The starting design is a nanobody that rests all three of its CDR loops against helices and adjoining loops of its target, a putative PIN family toxin from a Kosmotogaceae toxin-antitoxin system. All structures are predictions, and every effect on binding is computed from them rather than measured. Residues are numbered sequentially along each chain, not by an antibody scheme.

Target (possibly one domain of the protein): MRIVLDTNVLVSALINPYGKPAAVLNAILSRFVVPCYDARIIDEYERVLRRPRFQFSNDDIRSLLDFFLREGSFGSPEPVSIKLPDLSDLPFVEVARASGAPIVTGNAKHFPENLARVMSPAMLVDVIHKRY

Starting nanobody: QVQLQESGGGLVQAGGSLRLSCAASGRIENLIGMGWFRQAPGKEREFVAAILLFSGRTYDADSVKGRFAISRDNAKNTVYLQMNSLKPEDTAVYYCAARVNLLDYRNPSNYDYWGQGTQVTVSS

Modelled complex:
């Protein structure tokens, strides 16, 4: 199953290892779920994860991002002219539209559902449990 | 919860080899990494080696680099420590540990689960 992972879900997974965001990340790391991305998305993941307040190991950040690059699905979607509440969300919408994968986010109001399919972390975990 | 069971410790002559095993059981799906620490009498527990379970990426302490190697099986529920060219200074209780975070893997406080330890004794 393929998804587009919102950066905030990735951060939440690494801060709270026992929540639904963490269960989504664990499904990715176990290869049950395939993250779809492009260069803009990976750059955002790296920039956000390296923020000093999180105190994540730089070695571990690199290993995680290398895993996404190796095991995930790179997309190169055509740009679309669409008004979004936050223009930094445009890469996630563009990759989701090109791949047909849902955006997994705790912030559904950032992603109008007419543009791409949206799922919460809890909804995805339920889907995973029913299939596997 | 997660239970860790070490095995493979014992007495060995200097220059010899041992292989430690650590089997993880219970709710292991949230484990991010595993590692080995050691503690000699009167000393603090020190980092030996760590592995990220999702990638197989390994890290070694400088004191054991080139002599010890951490590895895992494909089921991701067992990790190993291959110890070669053993020295008397390697004599310690070796502890397996598991973590659910990406914080500093060298810091034992970042590991949530611990085994009971296995004694390794290296004689001259």
């Amino acid at each position: 199953m393929r998804i587009v992972l919102d950066t905030n879900v990735l951060v939440s997974a690494l801060i709270n290892p026992y929540g639904k965001p963490a269960a989504v990340l664990n499904a990715i790391l176990s290869r049950f779920v395939v993250p779809c991305y492009d260069a803009r998305i990976i750059d955002e993941y790296e920039r956000v994860l390296r923020r000093p307040r999180f105190q994540f190991s730089n070695d571990d950040i690199r290993s995680l991002l290398d895993f996404f690059l190796r095991e995930g699905s790179f997309g190169s979607p055509e740009p679309v002219s669409i008004k979004l509440p936050d223009l930094s969300d445009l890469p996630f919408v563009e990759v989701a539209r090109a791949s047909g994968a849902p955006i997994v986010t705790g912030n559904a109001k950032h992603f109008p559902e007419n543009l791409a399919r949206v799922m919460s972390p809890a909804m995805l975990v339920d889907v995973i449990h029913k299939r596997y | 919860q997660v239970q860790l069971q070490e095995s493979g410790g014992g007495l060995v002559q200097a220059g010899g080899s041992l292989r430690l095993s650590c089997a993880a059981s219970g709710r292991i799906e949230n484990l991010i990494g595993m590692g080995w620490f050691r503690q000699a009498p009167g000393k603090e527990r020190e980092f030996v080696a760590a592995i990220l379970l999702f990638s197989g990426r390994t890290y070694d302490a400088d004191s054991v680099k080139g002599r010890f190697a951490i590895s895992r099986d494909n089921a991701k529920n067992t990790v190993y420590l291959q110890m070669n060219s053993l020295k008397p200074e390697d004599t310690a209780v070796y502890y397996c540990a598991a973590r659910v975070n990406l914080l500093d893997y060298r810091n034992p406080s970042n590991y949530d689960y611990w085994g009971q330890g296995t004694q390794v004794t290296v004689s001259s």

In CDR1, Asn30 hydrogen-bonds to target Asn26. In CDR2, Phe54 lies against target Leu29, Ser63, Leu64 and Phe67, while Leu52 and Tyr59 meet the acidic stretch at target Asp59 and Asp60. CDR3 adds a salt bridge from Arg99 to target Asp60 and sets Leu102 against target Leu14, Asp60 and Leu64. Each mutant is made from, and compared with, the parent sequence, meaning the best nanobody up to that point.

The first mutation, Asn30 to Tyr, replaces the CDR1 amide that hydrogen-bonds to target Asn26. The binder is now predicted to bind less readily. The mutant has no reliable placement on the target, perhaps because a bulky ring cannot reproduce the short polar link.

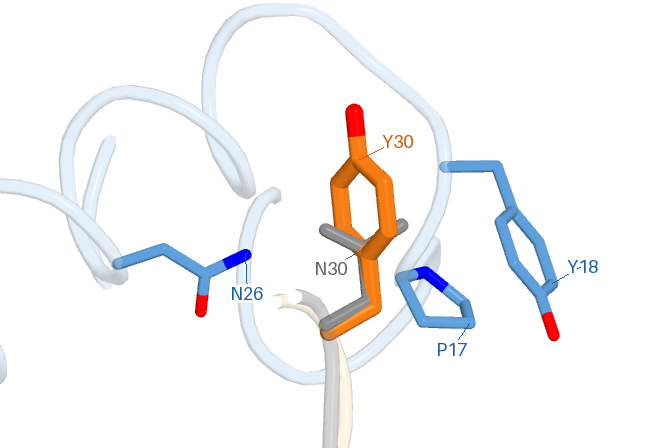
Asn30 to Tyr beside target Pro17, Tyr18 and Asn26, with the old side chain gray, the new one orange and the target residues blue. These views use one predicted model apiece and draw its polar contacts as dashes; the text goes by what most predictions agree on, which may be fewer bonds.

Glu29 to Ser alters the neighboring CDR1 residue, which only grazes target Asn26. For this mutant, predicted affinity holds steady, and the parent sequence is retained. Serine is equally peripheral, suggesting that the acidic side chain contributes little.

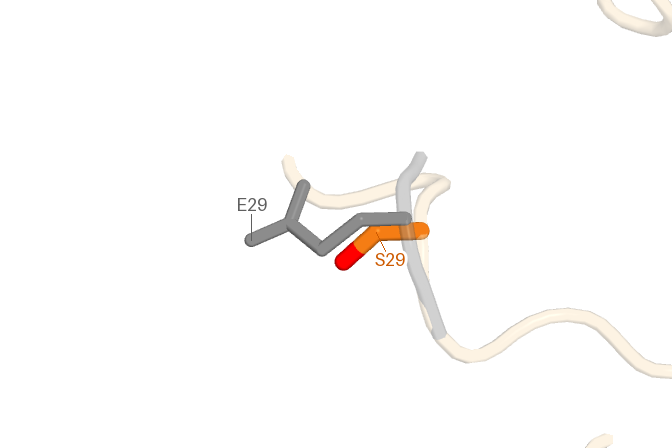
Glu29 to Ser, with no target residue close enough to be drawn.

Leu102 to Met changes the CDR3 side chain lying against target Leu14, Asp60 and Leu64. It is a large upgrade to predicted binding and enters the parent sequence. Methionine keeps those contacts and a backbone-to-backbone hydrogen bond with target Ser57, and also reaches target Ile61, while binder Tyr105 settles against target Asp59. The longer, more flexible chain probably fills this largely hydrophobic site more fully.

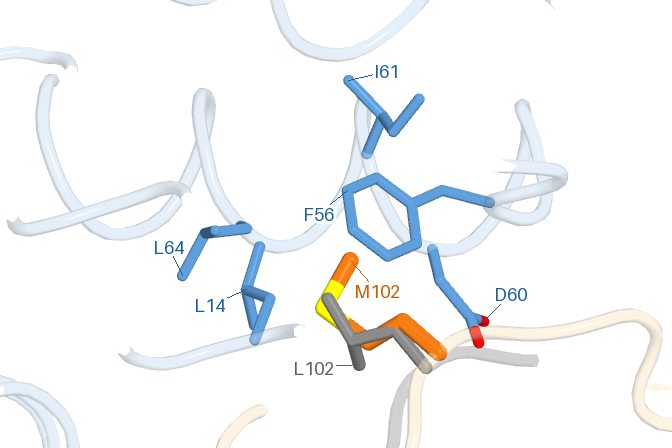
Leu102 to Met among target Leu14, Phe56, Asp60, Ile61 and Leu64.

Met102 to Ala cuts the same side chain, with its reach to target Leu14 and Ile61, down to a methyl group. This form is computed to perform far worse than the parent sequence. No dependable binding mode emerges. Alanine could in principle still make the backbone bond, so the likely deficit is nonpolar bulk.

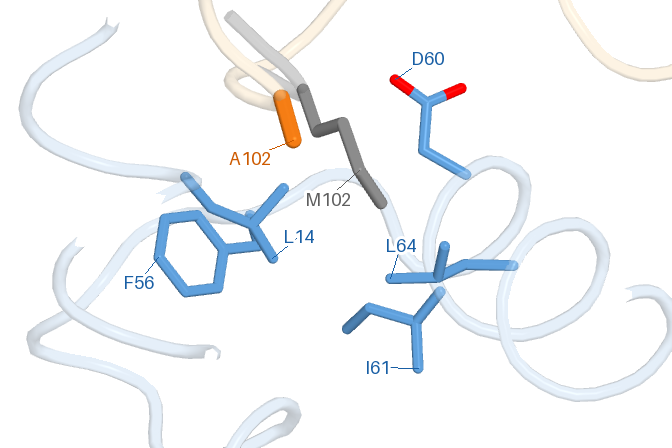
Met102 to Ala among target Leu14, Phe56, Asp60, Ile61 and Leu64.

Asn30 to Lys replaces a residue that now rests against target Tyr18 as well as bonding to target Asn26. The binder is expected to bind far less readily. Lysine only brushes these residues, and the hydrogen bond is gone. Together with the tyrosine result, this suggests that the site suits a compact amide better than a larger side chain.

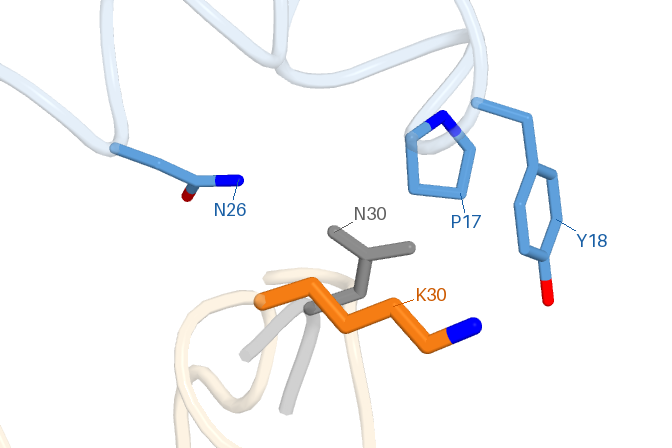
Asn30 to Lys near target Pro17, Tyr18 and Asn26.

The next mutant combines Glu29 to Arg, Phe54 to Met and Tyr105 to Leu. Glu29 is marginal, but Phe54 covers the patch around target Leu64 and Phe67, and Tyr105 hydrogen-bonds to target Asp59. Predicted affinity declines sharply. The complex cannot be modelled with confidence, and although losing either aromatic residue could matter, the effects cannot be separated.

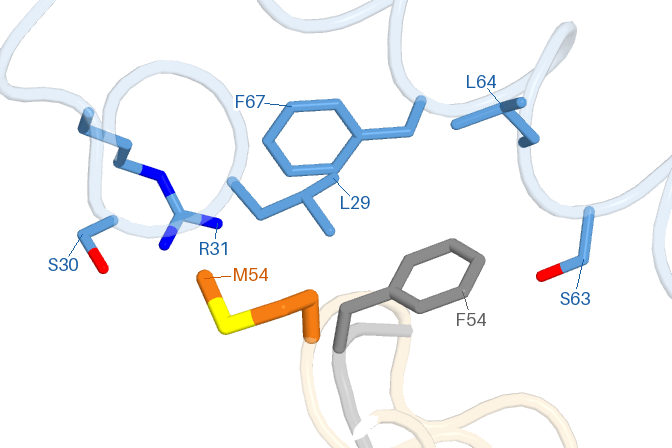
Phe54 to Met near target Leu29, Ser30, Arg31, Ser63, Leu64 and Phe67.

Phe54 to Ile, made alone, changes the CDR2 ring that spans target Leu29, Ser63, Leu64 and Phe67. It is a large downgrade to predicted binding. The position of the nanobody becomes uncertain, which suggests that a branched hydrophobic group cannot stand in for a broad, flat ring.

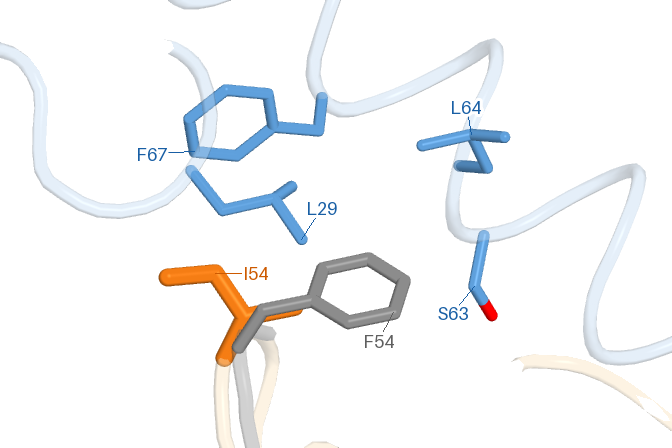
Phe54 to Ile facing target Leu29, Ser63, Leu64 and Phe67.

Leu52 to Tyr enlarges a CDR2 residue that leans on target Asp60. In the model, this form performs far worse than the parent sequence. It finds no convincing fit, possibly because there is little room beside an aspartate that binder Arg99 and Met102 also engage.

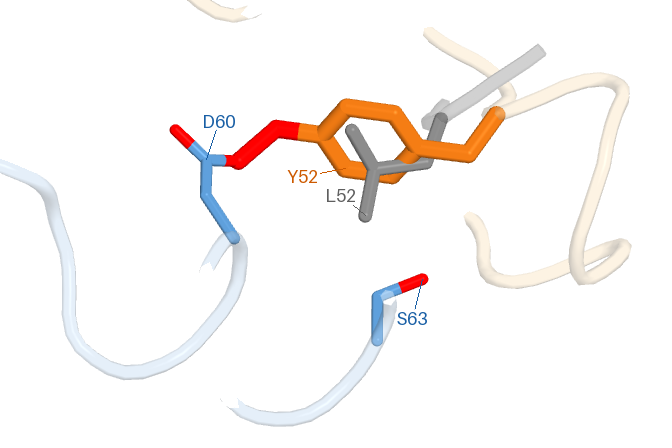
Leu52 to Tyr beside target Asp60 and Ser63.

Phe54 to Thr puts a small polar residue in place of the ring that contacts target Leu29, Leu64 and Phe67. The binder is predicted to bind far less readily. Its placement is again unresolved, and threonine presumably offers too little nonpolar surface to cover the patch.

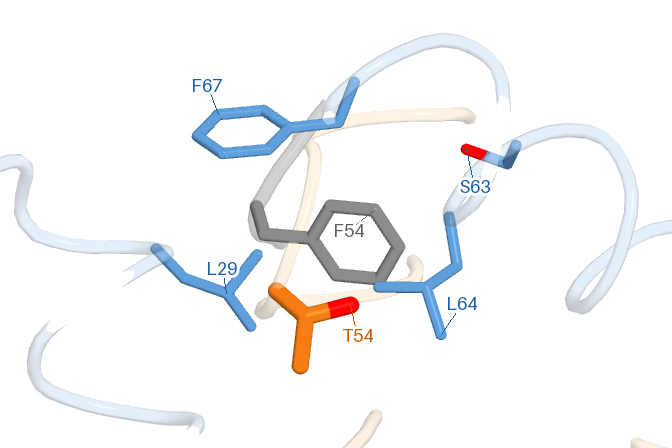
Phe54 to Thr facing target Leu29, Ser63, Leu64 and Phe67.

Arg27 to Tyr, Leu103 to Val and Asp104 to Val are introduced together. Arg27 in CDR1 has no consistent target contact, while in CDR3 Leu103 lies along target Gln55 and Phe56, and Asp104 skims target Ser57. Computed affinity falls steeply. No trustworthy complex results. Adjacent valines might distort the loop or shorten its reach, but no single mutation can be blamed.

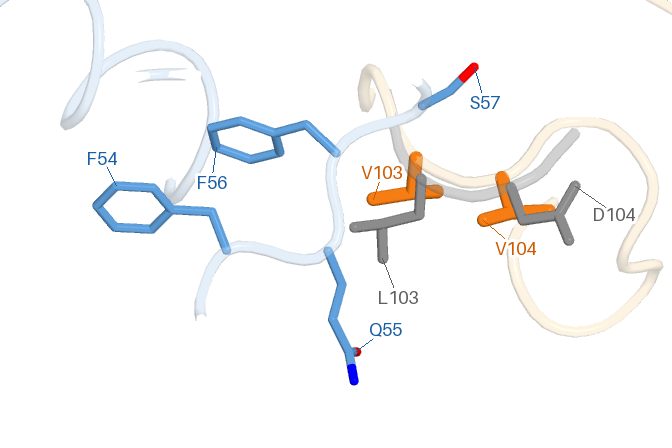
Leu103 to Val and Asp104 to Val beside target Phe54, Gln55, Phe56 and Ser57.

Leu52 to Lys, Leu103 to Gly and Asp104 to Ser replace the leucines that meet target Asp60 and Phe56, along with the aspartate near target Ser57. The combination is a large downgrade to modelled binding. The docking is uncertain, even though lysine could in principle pair with target Asp60. A longer side chain at position 52, lost hydrophobic contact and a looser CDR3 are all possible causes.

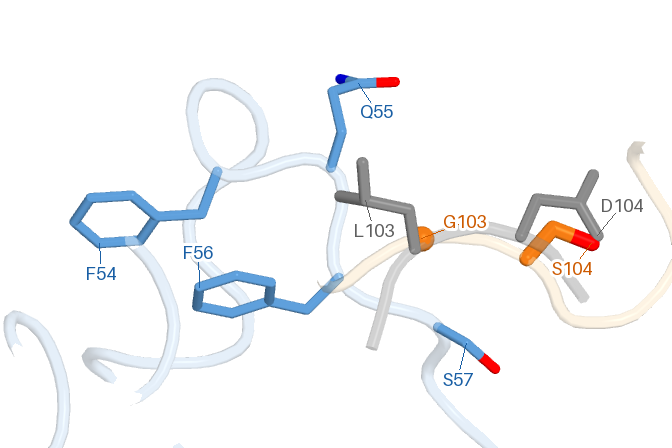
Leu103 to Gly and Asp104 to Ser, laid onto the pose of the parent sequence, beside target Phe54, Gln55, Phe56 and Ser57.

Phe54 to Leu exchanges the ring on target Leu29, Ser63, Leu64 and Phe67 for an aliphatic group. This form is predicted to perform far worse than the parent sequence. Leucine retains only target Leu29, and the whole nanobody shifts. Binder Asn30 loses its bond to target Asn26 and Met102 leaves target Ile61, although binder Lys76 does move away from the like-charged target Arg31. The ring appears to help set the orientation of the binder.

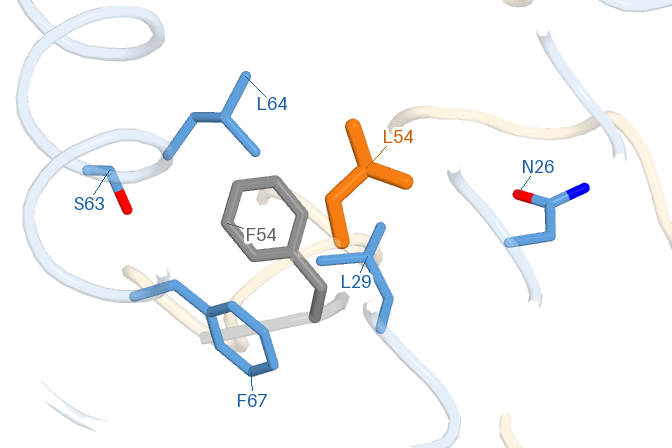
Phe54 to Leu near target Asn26, Leu29, Ser63, Leu64 and Phe67.

Ile32 to Arg changes a CDR1 residue with no regular contact on the target. The binder is now predicted to bind more readily, and the mutation joins Met102 in the parent sequence. Arginine hydrogen-bonds to target Asn26, probably because its length and polar tip bridge a gap that isoleucine cannot.

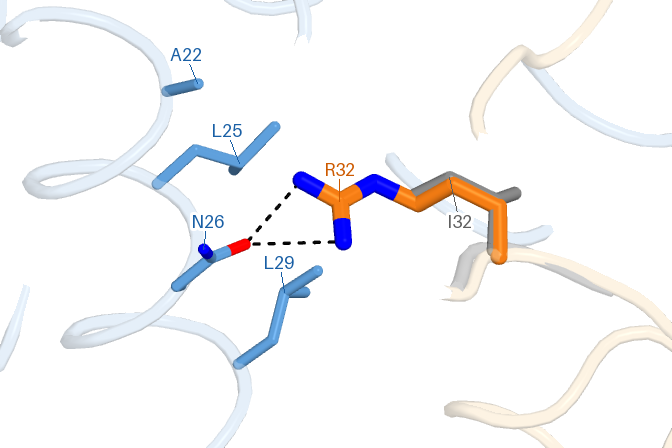
Ile32 to Arg near target Ala22, Leu25, Asn26 and Leu29.

Arg32 to Ile, Val100 to Ala and Tyr105 to Arg together alter the residues that meet target Asn26, Pro17 and Asp59, respectively. Predicted affinity declines. Ile32 merely brushes target Leu29, Ala100 still touches target Pro17, and Arg105 forms a salt bridge with target Asp59. Binder Asn30 trades its contact with target Tyr18 for a hydrogen bond to the backbone of target Pro17. Undoing the earlier gain at position 32 may explain the decline, so the value of the salt bridge remains unknown.

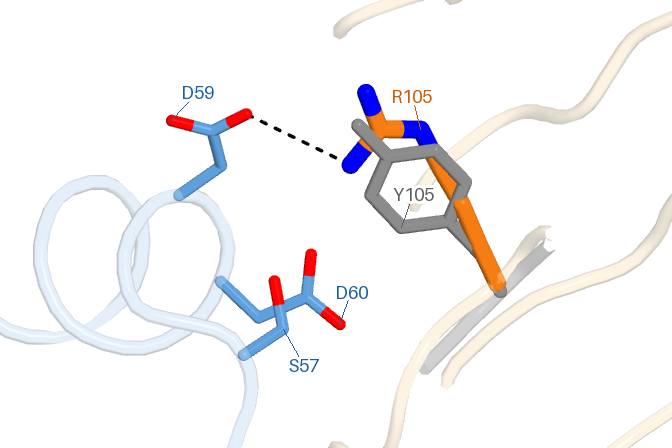
Tyr105 to Arg beside target Ser57, Asp59 and Asp60.

Ser55 to Asn and Tyr59 to Thr in CDR2 are combined with Met102 to Leu. Ser55 hardly reaches target Ser63, Tyr59 rests on target Asp59 and hydrogen-bonds to target Asp60, and Met102 fills the site by target Ile61. The set is an upgrade to predicted binding, and all three mutations are carried forward.

Asn55 hydrogen-bonds to target Ser63, and Thr59 has no lasting target contact. Binder Arg57, itself unchanged, now forms a salt bridge with target Asp60, lies against target Asp59 and bonds to its backbone, perhaps using space vacated by the tyrosine. Leu102 gives up target Ile61 and Leu64, and binder Tyr105 loses its nonpolar contact with target Asp59. Since methionine was favored in isolation, the CDR2 changes probably supply the gain, though neither is tested alone.

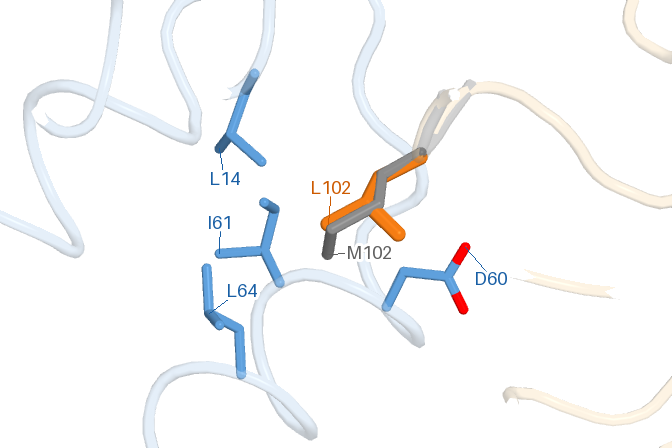
Met102 to Leu among target Leu14, Asp60, Ile61 and Leu64.

Glu29 to Arg, now by itself, reverses the charge of the residue at the fringe of target Asn26. This form is computed to perform on a par with the parent sequence, which stays unchanged. Arginine remains just as marginal, so the earlier loss with this mutation more likely arose from Phe54 to Met or Tyr105 to Leu.

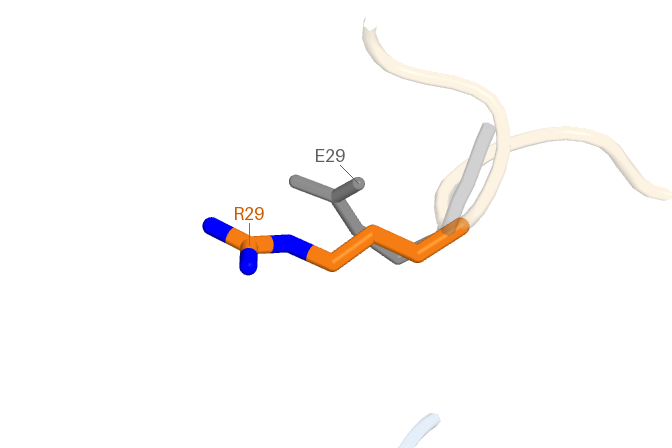
Glu29 to Arg, with no target residue near enough to be shown.

Phe54 to Leu is repeated in the current parent sequence, where the ring still spans target Leu29, Ser63, Leu64 and Phe67. The binder is predicted to bind less readily. Leucine here keeps target Leu64 and Phe67 but loses the rest. The penalty is milder than before, possibly because the added polar contacts steady the complex, yet in both cases leucine covers only part of the patch.

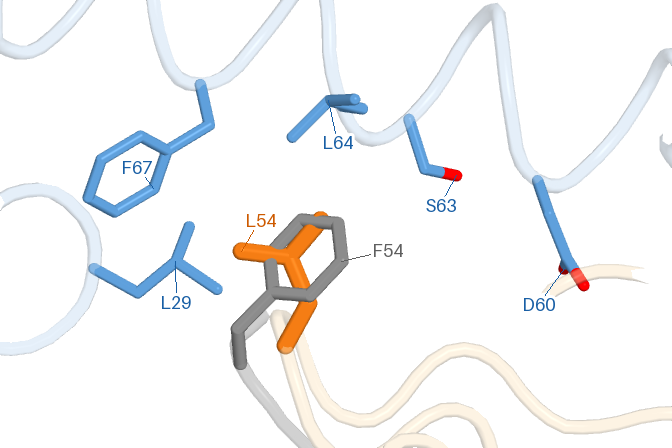
Phe54 to Leu near target Leu29, Asp60, Ser63, Leu64 and Phe67.

The best design differs from the start by Ile32 to Arg, Ser55 to Asn and Tyr59 to Thr, with position 102 back at leucine. Its interface is modelled with confidence, and its predicted binding is far better than that of the starting design.

Final nanobody: QVQLQESGGGLVQAGGSLRLSCAASGRIENLRGMGWFRQAPGKEREFVAAILLFNGRTTDADSVKGRFAISRDNAKNTVYLQMNSLKPEDTAVYYCAARVNLLDYRNPSNYDYWGQGTQVTVSS

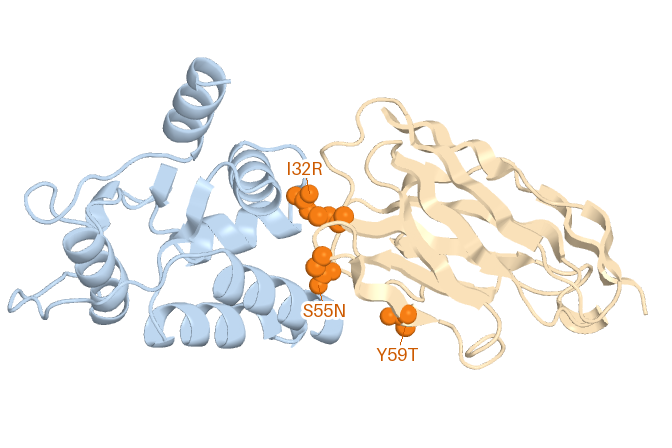
The final complex, with the target pale blue, the binder pale orange and the side chains that differ from the start as orange spheres.

For this target, the predictions favor two hydrophobic anchors surrounded by polar contacts. Binder position 54 needs the phenylalanine ring across target Leu29, Leu64 and Phe67. Binder position 102 needs a sizeable nonpolar side chain by target Leu14, with methionine preferred to leucine in the only direct comparison. Binder Asn30 and Arg32 supply hydrogen bonds to target Asn26, Asn55 bonds to target Ser63, and Arg57 and Arg99 complement the charge of target Asp60. Binder Leu103 and Tyr105 also contact the target but were changed only in combinations, whereas position 29 tolerates acidic, neutral and basic residues.

The predictions argue against smaller, nonaromatic residues at binder position 54, alanine at 102, tyrosine or lysine at 30, and a bulky ring at 52.